The target is a sulfotransferase family protein from Neoroseomonas, possibly a single domain of it.

Target sequence: MIWSSRRGFCFIHIPKTGGTTVTAAYEPHMLFDDVVLGGTLLGEALQSRYRDRFGVHKHSGARAVMSAAGPEAFAAAFSFALLRHPVDRMTSLYRWLRGSPKSSHPLHAPALALDFGDFVRLARDHFPTQAAHVKAADGRIAVTRLYRFEDLTQAWAEVSARLGIEATLGHRNASRDAPVEVSAAARAAVEAVYAEDLALHRAIPPLQG

Starting antibody Fv, with VH and VL each numbered sequentially: VH: EVQLQQSGAELVRPGALVKLSCKASGFTFSYYGIHWVKQRPEQGLELIGWINPNSGQTIYDPKFQDKASITADTSSNTAYLQLSSLTSEDTAVYYCAREIKFYIDYWGQGTTLTVSS VL: DIKMTQSPSSMSASLGESVTITCKASRDIGIDLSWYQQKPWKSPKTLIYYSNSLMDGVPSRFSGSGSGQDYSLTISSLESDDTATYYCLQSLVRLYTFGSGTKLELK

Predicted starting complex, target first:
Amino acid sequence: MIWSSRRGFCFIHIPKTGGTTVTAAYEPHMLFDDVVLGGTLLGEALQSRYRDRFGVHKHSGARAVMSAAGPEAFAAAFSFALLRHPVDRMTSLYRWLRGSPKSSHPLHAPALALDFGDFVRLARDHFPTQAAHVKAADGRIAVTRLYRFEDLTQAWAEVSARLGIEATLGHRNASRDAPVEVSAAARAAVEAVYAEDLALHRAIPPLQG
Amino acid sequence: EVQLQQSGAELVRPGALVKLSCKASGFTFSYYGIHWVKQRPEQGLELIGWINPNSGQTIYDPKFQDKASITADTSSNTAYLQLSSLTSEDTAVYYCAREIKFYIDYWGQGTTLTVSS
Amino acid sequence: DIKMTQSPSSMSASLGESVTITCKASRDIGIDLSWYQQKPWKSPKTLIYYSNSLMDGVPSRFSGSGSGQDYSLTISSLESDDTATYYCLQSLVRLYTFGSGTKLELK
């Protein structure tokens, strides 16, 4: 996550939605008092102290950031997040876990042992919804703007223009790995488990260009 | 209740300097940007510049770069617009306006500046 | 520098009619467009932000639409209190840019 009181913005970094690419693009422009957690060498090193003292880390949602920064400060800031189509997000997680030789992630062994469909059914208890990262306690969307991950280039052009920075997106983290084959049954399972995320992603208008 | 209270009307001579004020209440001043807007008689709205009261950063329209100086004092919750080398072209109503999340949501009542010979 | 072309510059309409005012941006500004109402001798009042979101207390007969470069403000069932000049504002990039205004008068 990124919190910049001087620029008046907050980035909510939902796992597997391109947030590392955003963080890398922002890092050369960070101000002295910006809080950047995860996604960089310094940001990864700061996470445990911020978690212990302030209850925030790399993938903290809007509620945690609001609690740490204060309700008025958060309400005054322009906050945004990237949402990814749930099927693509789950295939990204599955491939990432299977390509990791050693991981403490609770889904690592299931990703090695199960096909994608069975992995998805198990994962629902261990991999939070994207919606949970961007909702307030009352269930309303707590961030100012949602963008589709699939529009990342256009979304970042819009955000960087707002911030008045000439930040270029680095190399896309798009894997050239073979796509995970997703059966109709596996797709249906993802869409059932993450129905809220699917609805939220569909509600975000695509960006042009 | 969000309020932006602007200073009273000014009548000044050409070549003078004037400093207009905009006092904020009902919100935490340093969390929001402040815009200054000029409106000549029977004319449209024209942005002069913007300040972030937290950082002191300013952005000016190029036509006002040498005319206007925008400052903020967080201890008094007040933004200021200073106009120098006044001419009849500076006769206008001047508004301050609060920015939240990249739009203007509240306006001051305006200050009338008259520059007369 | 982002230019806002507002049209028409003035218009007259009767009570109860529906009127539409347009703004065109010189580049894609997404939904970062807002609408302001200014009555004679008054400060502007914010009506709509992010293209189509109504400020609290603004009557539902006001509506906004558009994204990208083309935007409109519609006032349905015009009332006498709606006599004013209306301005659009792009707010994607500071410094922001106003349209030239549309003066609305009742017949």
């Amino acid at each position: 996550m990124i919190w910049s009181s001087r620029r008046g913005f907050c980035f909510i970094h939902i796992p597997k939605t391109g947030g590392t690419t955003v963080t890398a693009a922002y890092e050369p422009h960070m101000l002295f008092d910006d809080v950047v957690l995860g996604g960089t060498l310094l940001g990864e090193a700061l996470q445990s102290r911020y978690r212990d003292r302030f209850g925030v880390h790399k993938h903290s949602g809007a509620r945690a950031v609001m609690s740490a920064a204060g309700p008025e400060a958060f309400a005054a800031a322009f906050s945004f997040a990237l949402l990814r189509h749930p099927v693509d997000r789950m295939t990204s997680l599955y491939r990432w876990l299977r390509g990791s030789p050693k991981s403490s992630h609770p889904l690592h062994a299931p990703a090695l042992a199960l096909d994608f469909g069975d992995f998805v059914r198990l994962a629902r208890d261990h991999f939070p919804t994207q919606a949970a990262h961007v909702k307030a306690a009352d269930g309303r969307i707590a961030v100012t703007r949602l963008y589709r991950f699939e529009d990342l280039t256009q979304a970042w052009a819009e955000v960087s223009a707002r911030l008045g920075i000439e930040a270029t997106l680095g190399h896309r983290n798009a894997s050239r790995d073979a796509p995970v084959e997703v059966s109709a049954a596996a797709r249906a399972a993802v869409e059932a488990v993450y129905a809220e995320d699917l609805a939220l992603h569909r509600a975000i208008p695509p960006l042009q260009g | 209740e969000v309020q932006l209270q602007q200073s009273g009307a000014e009548l000044v001579r050409p070549g003078a300097l004037v400093k207009l004020s905009c006092k904020a209440s009902g919100f935490t001043f340093s969390y929001y940007g402040i815009h200054w807007v000029k409106q000549r008689p029977e004319q449209g709205l024209e942005l002069i510049g913007w300040i972030n009261p937290n950082s002191g950063q300013t952005i000016y329209d190029p036509k006002f770069q040498d005319k206007a100086s925008i400052t903020a004092d967080t201890s008094s919750n007040t933004a200021y617009l200073q106009l120098s080398s006044l001419t009849s072209e500076d006769t206008a109503v001047y508004y301050c306006a609060r920015e939240i999340k990249f739009y203007i949501d509240y306006w001051g009542q305006g200050t009338t500046l008259t520059v007369s010979s | 520098d982002i230019k806002m072309t507002q049209s028409p510059s003035s218009m007259s309409a009767s009570l109860g009619e529906s009127v539409t005012i347009t703004c065109k941006a010189s580049r894609d500004i997404g939904i970062d467009l807002s609408w302001y109402q200014q009555k004679p001798w008054k400060s502007p009042k914010t009506l709509i932000y992010y293209s189509n979101s109504l400020m609290d207390g603004v009557p539902s007969r006001f509506s906004g639409s558009g994204s990208g470069q083309d935007y409109s403000l519609t006032i349905s069932s015009l009332e006498s209190d709606d006599t004013a000049t209306y301005y659009c504002l792009q707010s994607l990039v500071r410094l922001y840019t106003f349209g030239s205004g549309t003066k609305l008068e009742l017949k």

All the structures and binding effects here come from computer prediction, not from measurements at the bench.

The first mutant has arginine in place of VH Lys101, a CDR-H3 residue that packs against the target's Ala76, Ala77, Phe78 and Thr144. In the modelled complex, this is an affinity-enhancing change. Arg101 keeps the contacts with Ala77, Phe78 and Thr144 and hydrogen-bonds to the backbone of Ala75, while VL Leu92 picks up a contact with the target's Glu158. Arginine probably helps by keeping the positive charge while reaching farther with more hydrogen-bond donors. This mutant becomes the current lead.

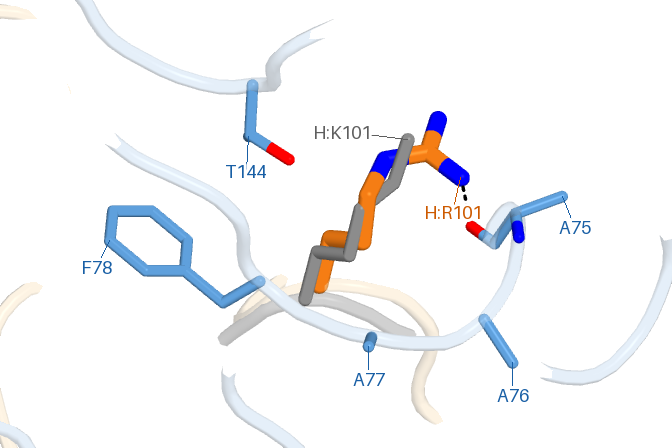
Arginine in place of VH Lys101, with the old side chain in gray, the new one in orange, and target residues Ala75 to Phe78 and Thr144 in blue. In every panel, a dashed line is a polar contact in that particular model; the discussion ignores those that don't recur across predictions.

Next is arginine in place of VH Tyr31, which lies against the target's helical Glu72 and Ala73 from CDR-H1. The predicted effect on binding is strongly unfavorable, and the complex no longer settles into a reliable arrangement. Arginine beside a glutamate looks attractive on paper, but this patch seems better served by a flat ring than by a flexible, charged chain.

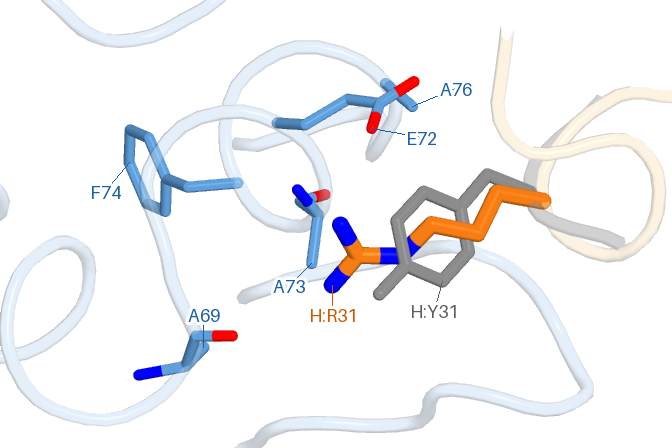
Arginine in place of VH Tyr31, overlaid on the lead's pose near target Glu72, Ala73 and Ala76.

Another mutant pairs that same arginine in place of VH Tyr31 with tryptophan in place of VL Arg94, a CDR-L3 residue that only grazes the target's Arg162. The predicted grip loosens sharply. The antibody docks differently, with Trp94 against Glu158, Ala161 and Arg162, and Arg31 just brushing Ser5, Arg6 and Gly8. The tryptophan finds a surface, but it does not rescue a design lacking Tyr31.

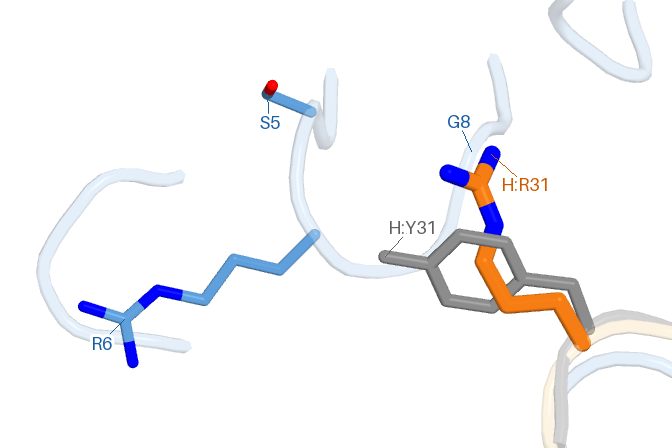
Arginine in place of VH Tyr31 near target Ser5, Arg6 and Gly8, with the earlier binder overlaid on this mutant's pose.

Now take serine in place of VL Asp32. In the current lead, this CDR-L1 aspartate forms salt bridges with the target's Arg145 and Arg162, though it also sits near the like-charged Glu158. The change is computed to reduce affinity greatly, and no dependable binding mode emerges. The salt bridges are presumably worth much more than any relief from repelling Glu158.

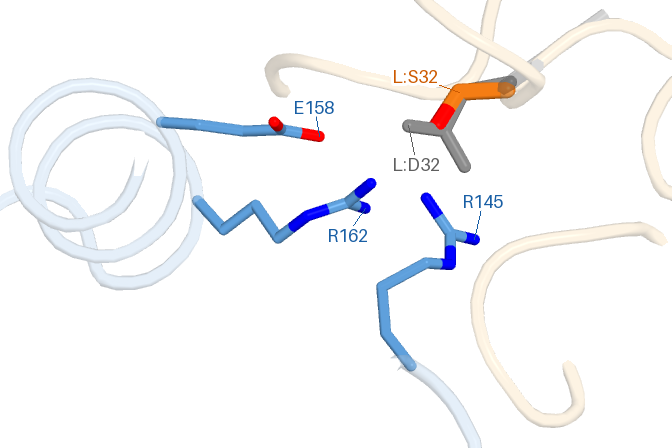
Serine in place of VL Asp32, overlaid on the lead's pose beside target Arg145, Glu158 and Arg162.

Glycine in place of VL Tyr50 removes a CDR-L2 ring that rests on the target's Thr144. Its expected effect is heavily unfavorable, and the antibody's placement becomes uncertain. Glycine offers nothing to cover Thr144 and may also make the loop floppier.

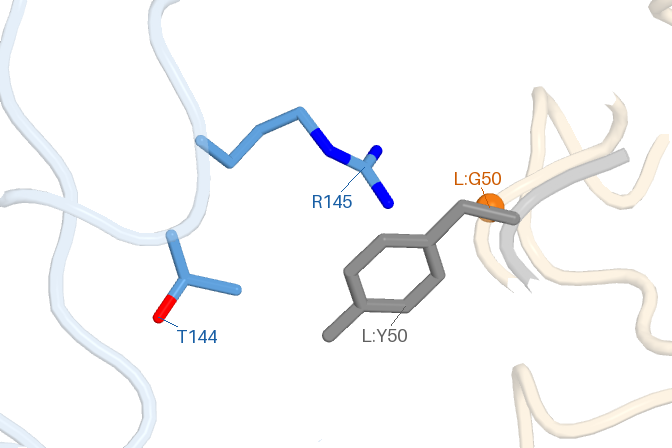
Glycine in place of VL Tyr50, near target Thr144 and Arg145.

The next mutant has leucine in place of VH Asn54 and isoleucine in place of VL Val93. The CDR-H2 asparagine hydrogen-bonds to the backbone of the target's Ser5, and the CDR-L3 valine packs on Ala161. The modelled grip stays about as it was, so the lead is unchanged. Leu54 lies against Ser5 and Arg6, Ile93 only skims Ala161, and VL Leu92 loses its contact with Arg162. Packing may stand in for the hydrogen bond, though the two mutations could also be offsetting each other.

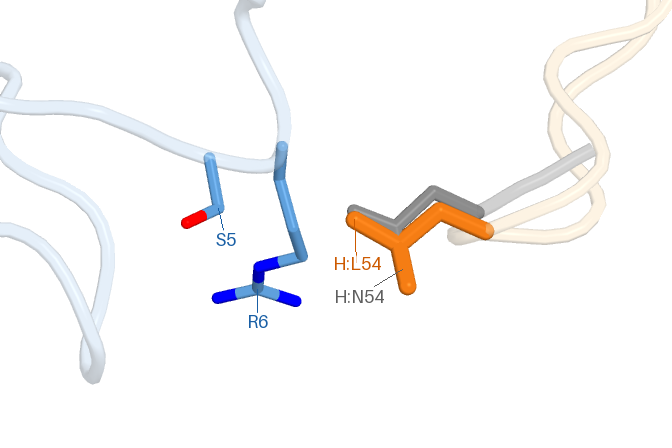
Leucine in place of VH Asn54, beside target Ser5 and Arg6.

Glutamate in place of VL Asp32 lengthens the acid that bridges the target's Arg145 and Arg162. The prediction makes this an affinity-reducing change. Both salt bridges survive, Glu32 packs against Arg162, and VL Tyr50 gains a contact with Arg145, but VL Leu92 comes off Arg162. The loss is milder than with serine, suggesting that charge matters most and that the shorter acid fits better.

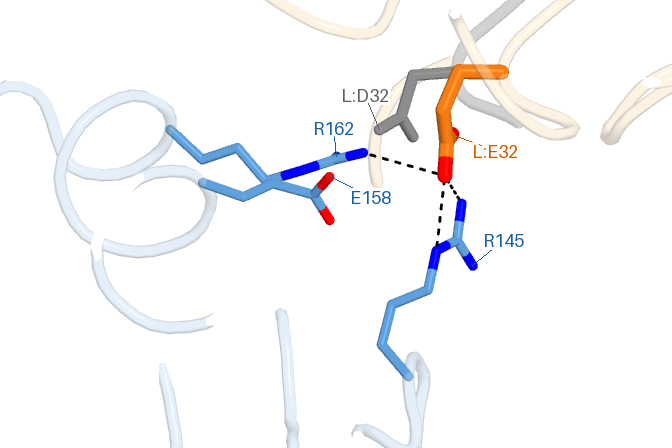
Glutamate in place of VL Asp32, with target Arg145, Glu158 and Arg162.

Then comes phenylalanine in place of VH Asn54, the hydrogen-bond partner of the target's Ser5 backbone. The computed effect on binding is very unfavorable. Phe54 packs on Arg6 but no longer engages Ser5. Since the leucine mutant gave up the same bond without an overall penalty, the ring's bulk or shape may be the problem.

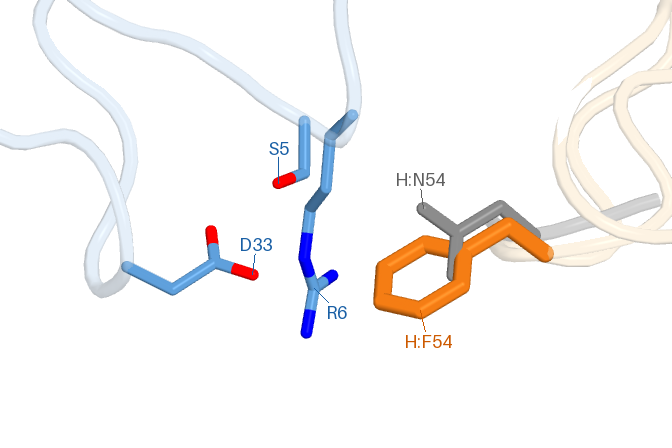
Phenylalanine in place of VH Asn54, near target Ser5, Arg6 and Asp33.

Asparagine in place of VH Thr28 is combined with lysine in place of VL Tyr50. Thr28 hydrogen-bonds to the target's Glu72 through both backbone and side chain, and Tyr50 covers Thr144. The predicted hold on the target weakens greatly, leaving no convincing docked structure. Lysine could be repelled by the nearby Arg145, and asparagine may miss threonine's geometry, but their separate costs are unknown.

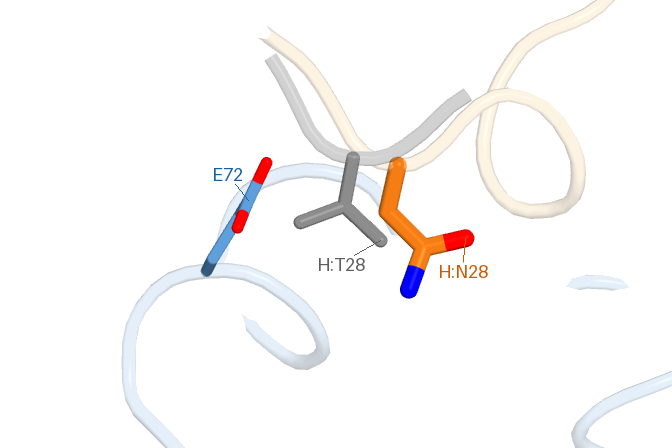
Asparagine in place of VH Thr28, beside target Glu72.

The following mutant carries valine in place of VH Tyr32 and serine in place of VH Arg101. Tyr32 hydrogen-bonds to the target's Glu72 and packs on Ala76, while Arg101 reaches Ala75, Ala77, Phe78 and Thr144. Together they are predicted to cut affinity severely, and the complex is left poorly defined. Both replacements are probably too short for the old contacts, though neither can be blamed alone.

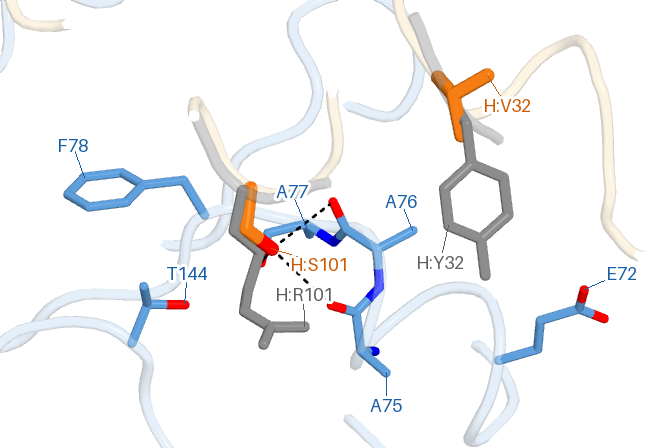
Valine in place of VH Tyr32 and serine in place of VH Arg101, with target Glu72, Ala75 to Phe78 and Thr144.

Consider asparagine in place of VH Phe27, which makes only glancing contact with the target's Glu72, along with tyrosine in place of VL Val93, which sits on Ala161. The modelled effect is strongly unfavorable. Tyr93 still touches Ala161, but the antibody shifts, Asn27 has no lasting target contact, and VH Thr28 and Tyr32 lose their hydrogen bonds to Glu72. Phe27 may support CDR-H1 from within, or the larger Tyr93 may lever the antibody out of position.

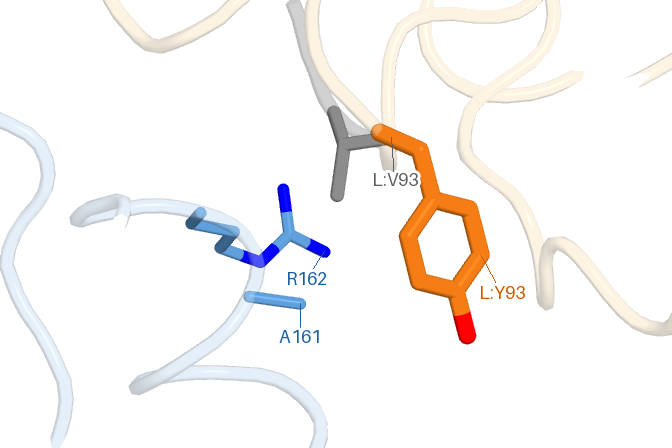
Tyrosine in place of VL Val93, near target Ala161 and Arg162.

Glycine in place of VH Asn54 comes next, with glutamine in place of VL Arg94. The old residues contribute a hydrogen bond to the target's Ser5 and a light touch on Arg162, respectively. The expected grip slackens drastically, and no orientation is predicted with confidence. Glycine can neither make asparagine's side-chain bonds nor pack like leucine, but such modest contacts do not fully explain so large a loss.

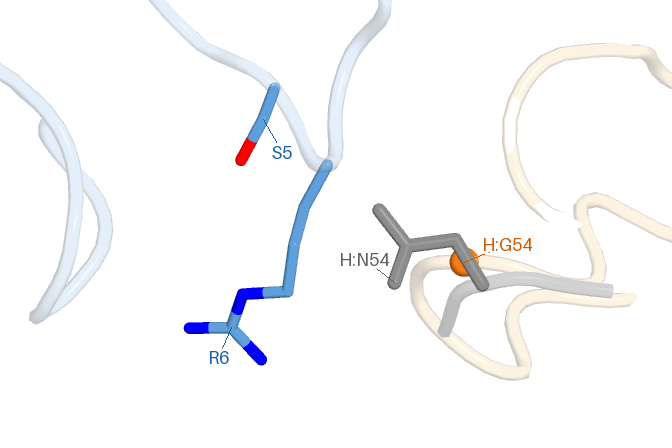
Glycine in place of VH Asn54, beside target Ser5 and Arg6.

Glutamate in place of VH Arg101 reverses the charge facing the target's Ala75 backbone, Ala77, Phe78 and Thr144. This is computed to be a large affinity-reducing change, with no trustworthy docking. Carbonyls at the end of a helix generally welcome positive hydrogen-bond donors, which would explain why arginine and lysine suit this spot and glutamate does not.

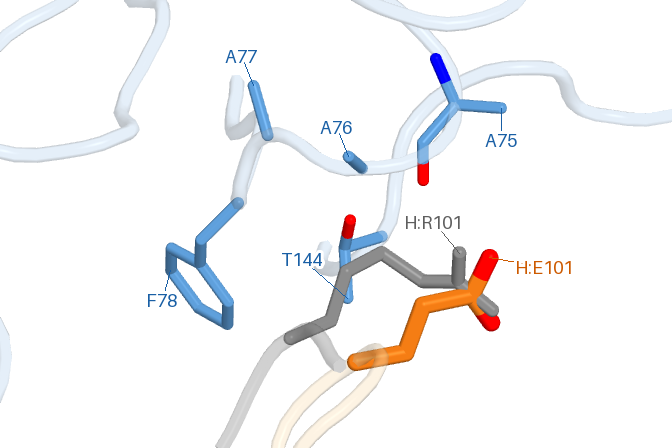
Glutamate in place of VH Arg101, overlaid on the lead's pose near target Ala75 to Phe78 and Thr144.

Asparagine in place of VL Asp32 puts an amide where the acid pairs with the target's Arg145 and Arg162. The predicted effect is sharply unfavorable, and the binding mode is again unresolved. Because the two side chains are nearly the same size, this is good evidence that the negative charge itself matters.

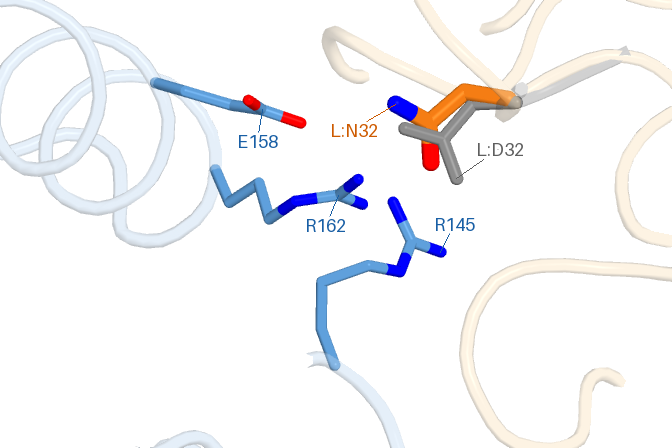
Asparagine in place of VL Asp32, overlaid on the lead's pose with target Arg145, Glu158 and Arg162.

Another pairing is valine in place of VH Ile100, which packs on the target's Ala76, and serine in place of VL Gly30, a CDR-L1 residue with no consistent target contact. The modelled grip tightens, and both mutations go into the current lead. Val100 still rests on Ala76, while Ser30 hydrogen-bonds to Arg145 and Glu158 and packs against the latter, which VL Leu92 no longer touches. A hydroxyl can both donate and accept hydrogen bonds, so serine is a plausible source of the gain, but neither mutation was tested alone.

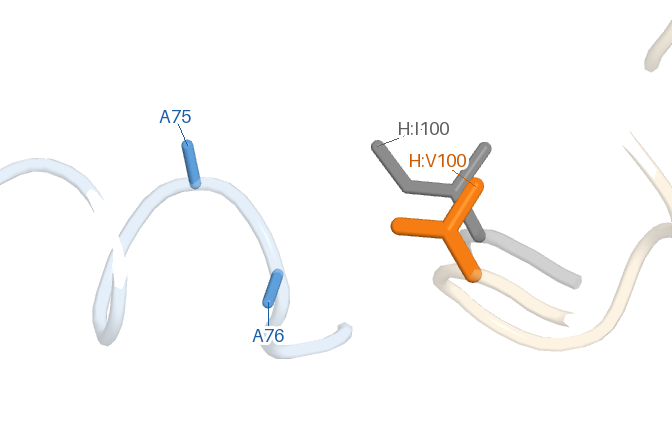
Valine in place of VH Ile100, beside target Ala75 and Ala76.

Leucine in place of VL Asp32 presents a hydrocarbon side chain to the target's Arg145 and Arg162, the aspartate's salt-bridge partners. Predicted affinity falls steeply. The antibody adopts a different pose, with Leu32 against the target's Ala45. As with serine and asparagine, losing the charge seems to remove an anchor.

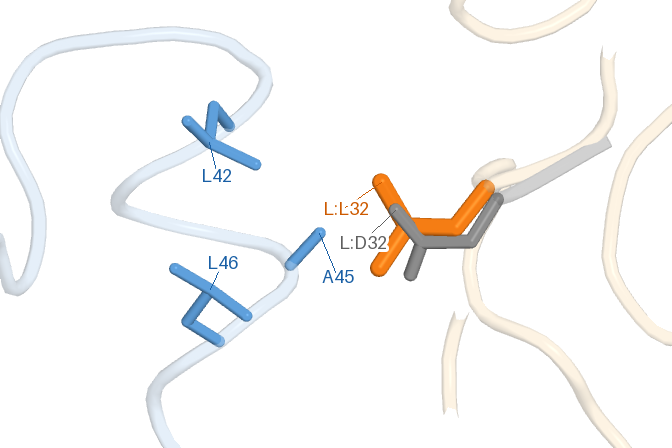
Leucine in place of VL Asp32 near target Leu42, Ala45 and Leu46, with the earlier binder overlaid on this mutant's pose.

Asparagine in place of VL Asp28, which grazes the target's Gln208, is tested with threonine in place of VL Val93, which packs on Ala161. The computed effect on binding is essentially nil, and the lead stays. Both new residues keep the old contacts. VH Arg101 gains packing on Ala76 and VL Leu92 a backbone hydrogen bond to Arg162, while VL Ser30 stops packing on Glu158. These near-matches in shape appear to be tolerated.

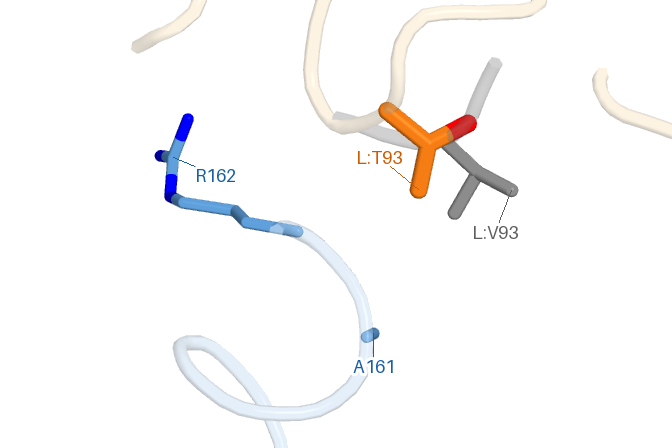
Threonine in place of VL Val93, near target Ala161 and Arg162.

The best design overall carries VH Val100, VH Arg101 and VL Ser30. It is predicted to bind far better than the starting antibody, with a confidently modelled interface.

Final sequence: VH: EVQLQQSGAELVRPGALVKLSCKASGFTFSYYGIHWVKQRPEQGLELIGWINPNSGQTIYDPKFQDKASITADTSSNTAYLQLSSLTSEDTAVYYCAREVRFYIDYWGQGTTLTVSS VL: DIKMTQSPSSMSASLGESVTITCKASRDISIDLSWYQQKPWKSPKTLIYYSNSLMDGVPSRFSGSGSGQDYSLTISSLESDDTATYYCLQSLVRLYTFGSGTKLELK

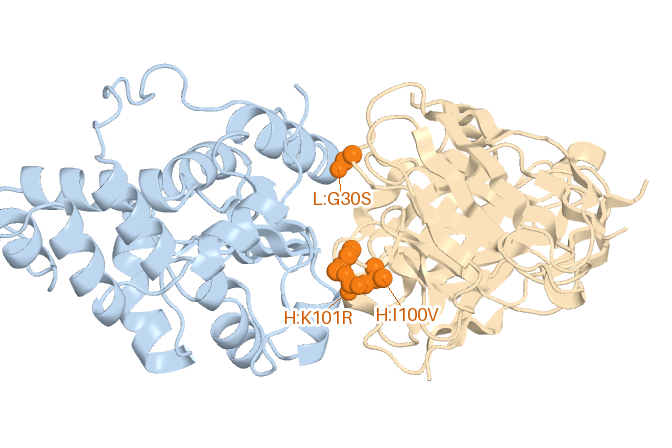
The final complex, with the target in pale blue, the binder in pale orange and the side chains that differ from the start as orange spheres.

The predictions favor a binder that holds two neighboring patches of this target. Along the stretch from Glu72 to Phe78, they favor an aromatic ring at VH 31 and a long, positive hydrogen-bond donor at VH 101, with arginine ahead of lysine. VH Thr28 and Tyr32 supply the hydrogen bonds to Glu72, Val100 covers Ala76, and Phe102, never varied, spans Phe78 and Arg162.

At the target's Arg145, Glu158 and Arg162, the preference is for a short acid at VL 32, probably helped by a small hydroxyl at VL 30. Beside them, VL Tyr50 covers Thr144 and a compact, branched residue at VL 93 suits Ala161. The main things to avoid for predicted binding are neutralizing or lengthening VL Asp32, making VH 101 acidic, stripping the rings from VH 31 or VL 50, and putting phenylalanine at VH 54.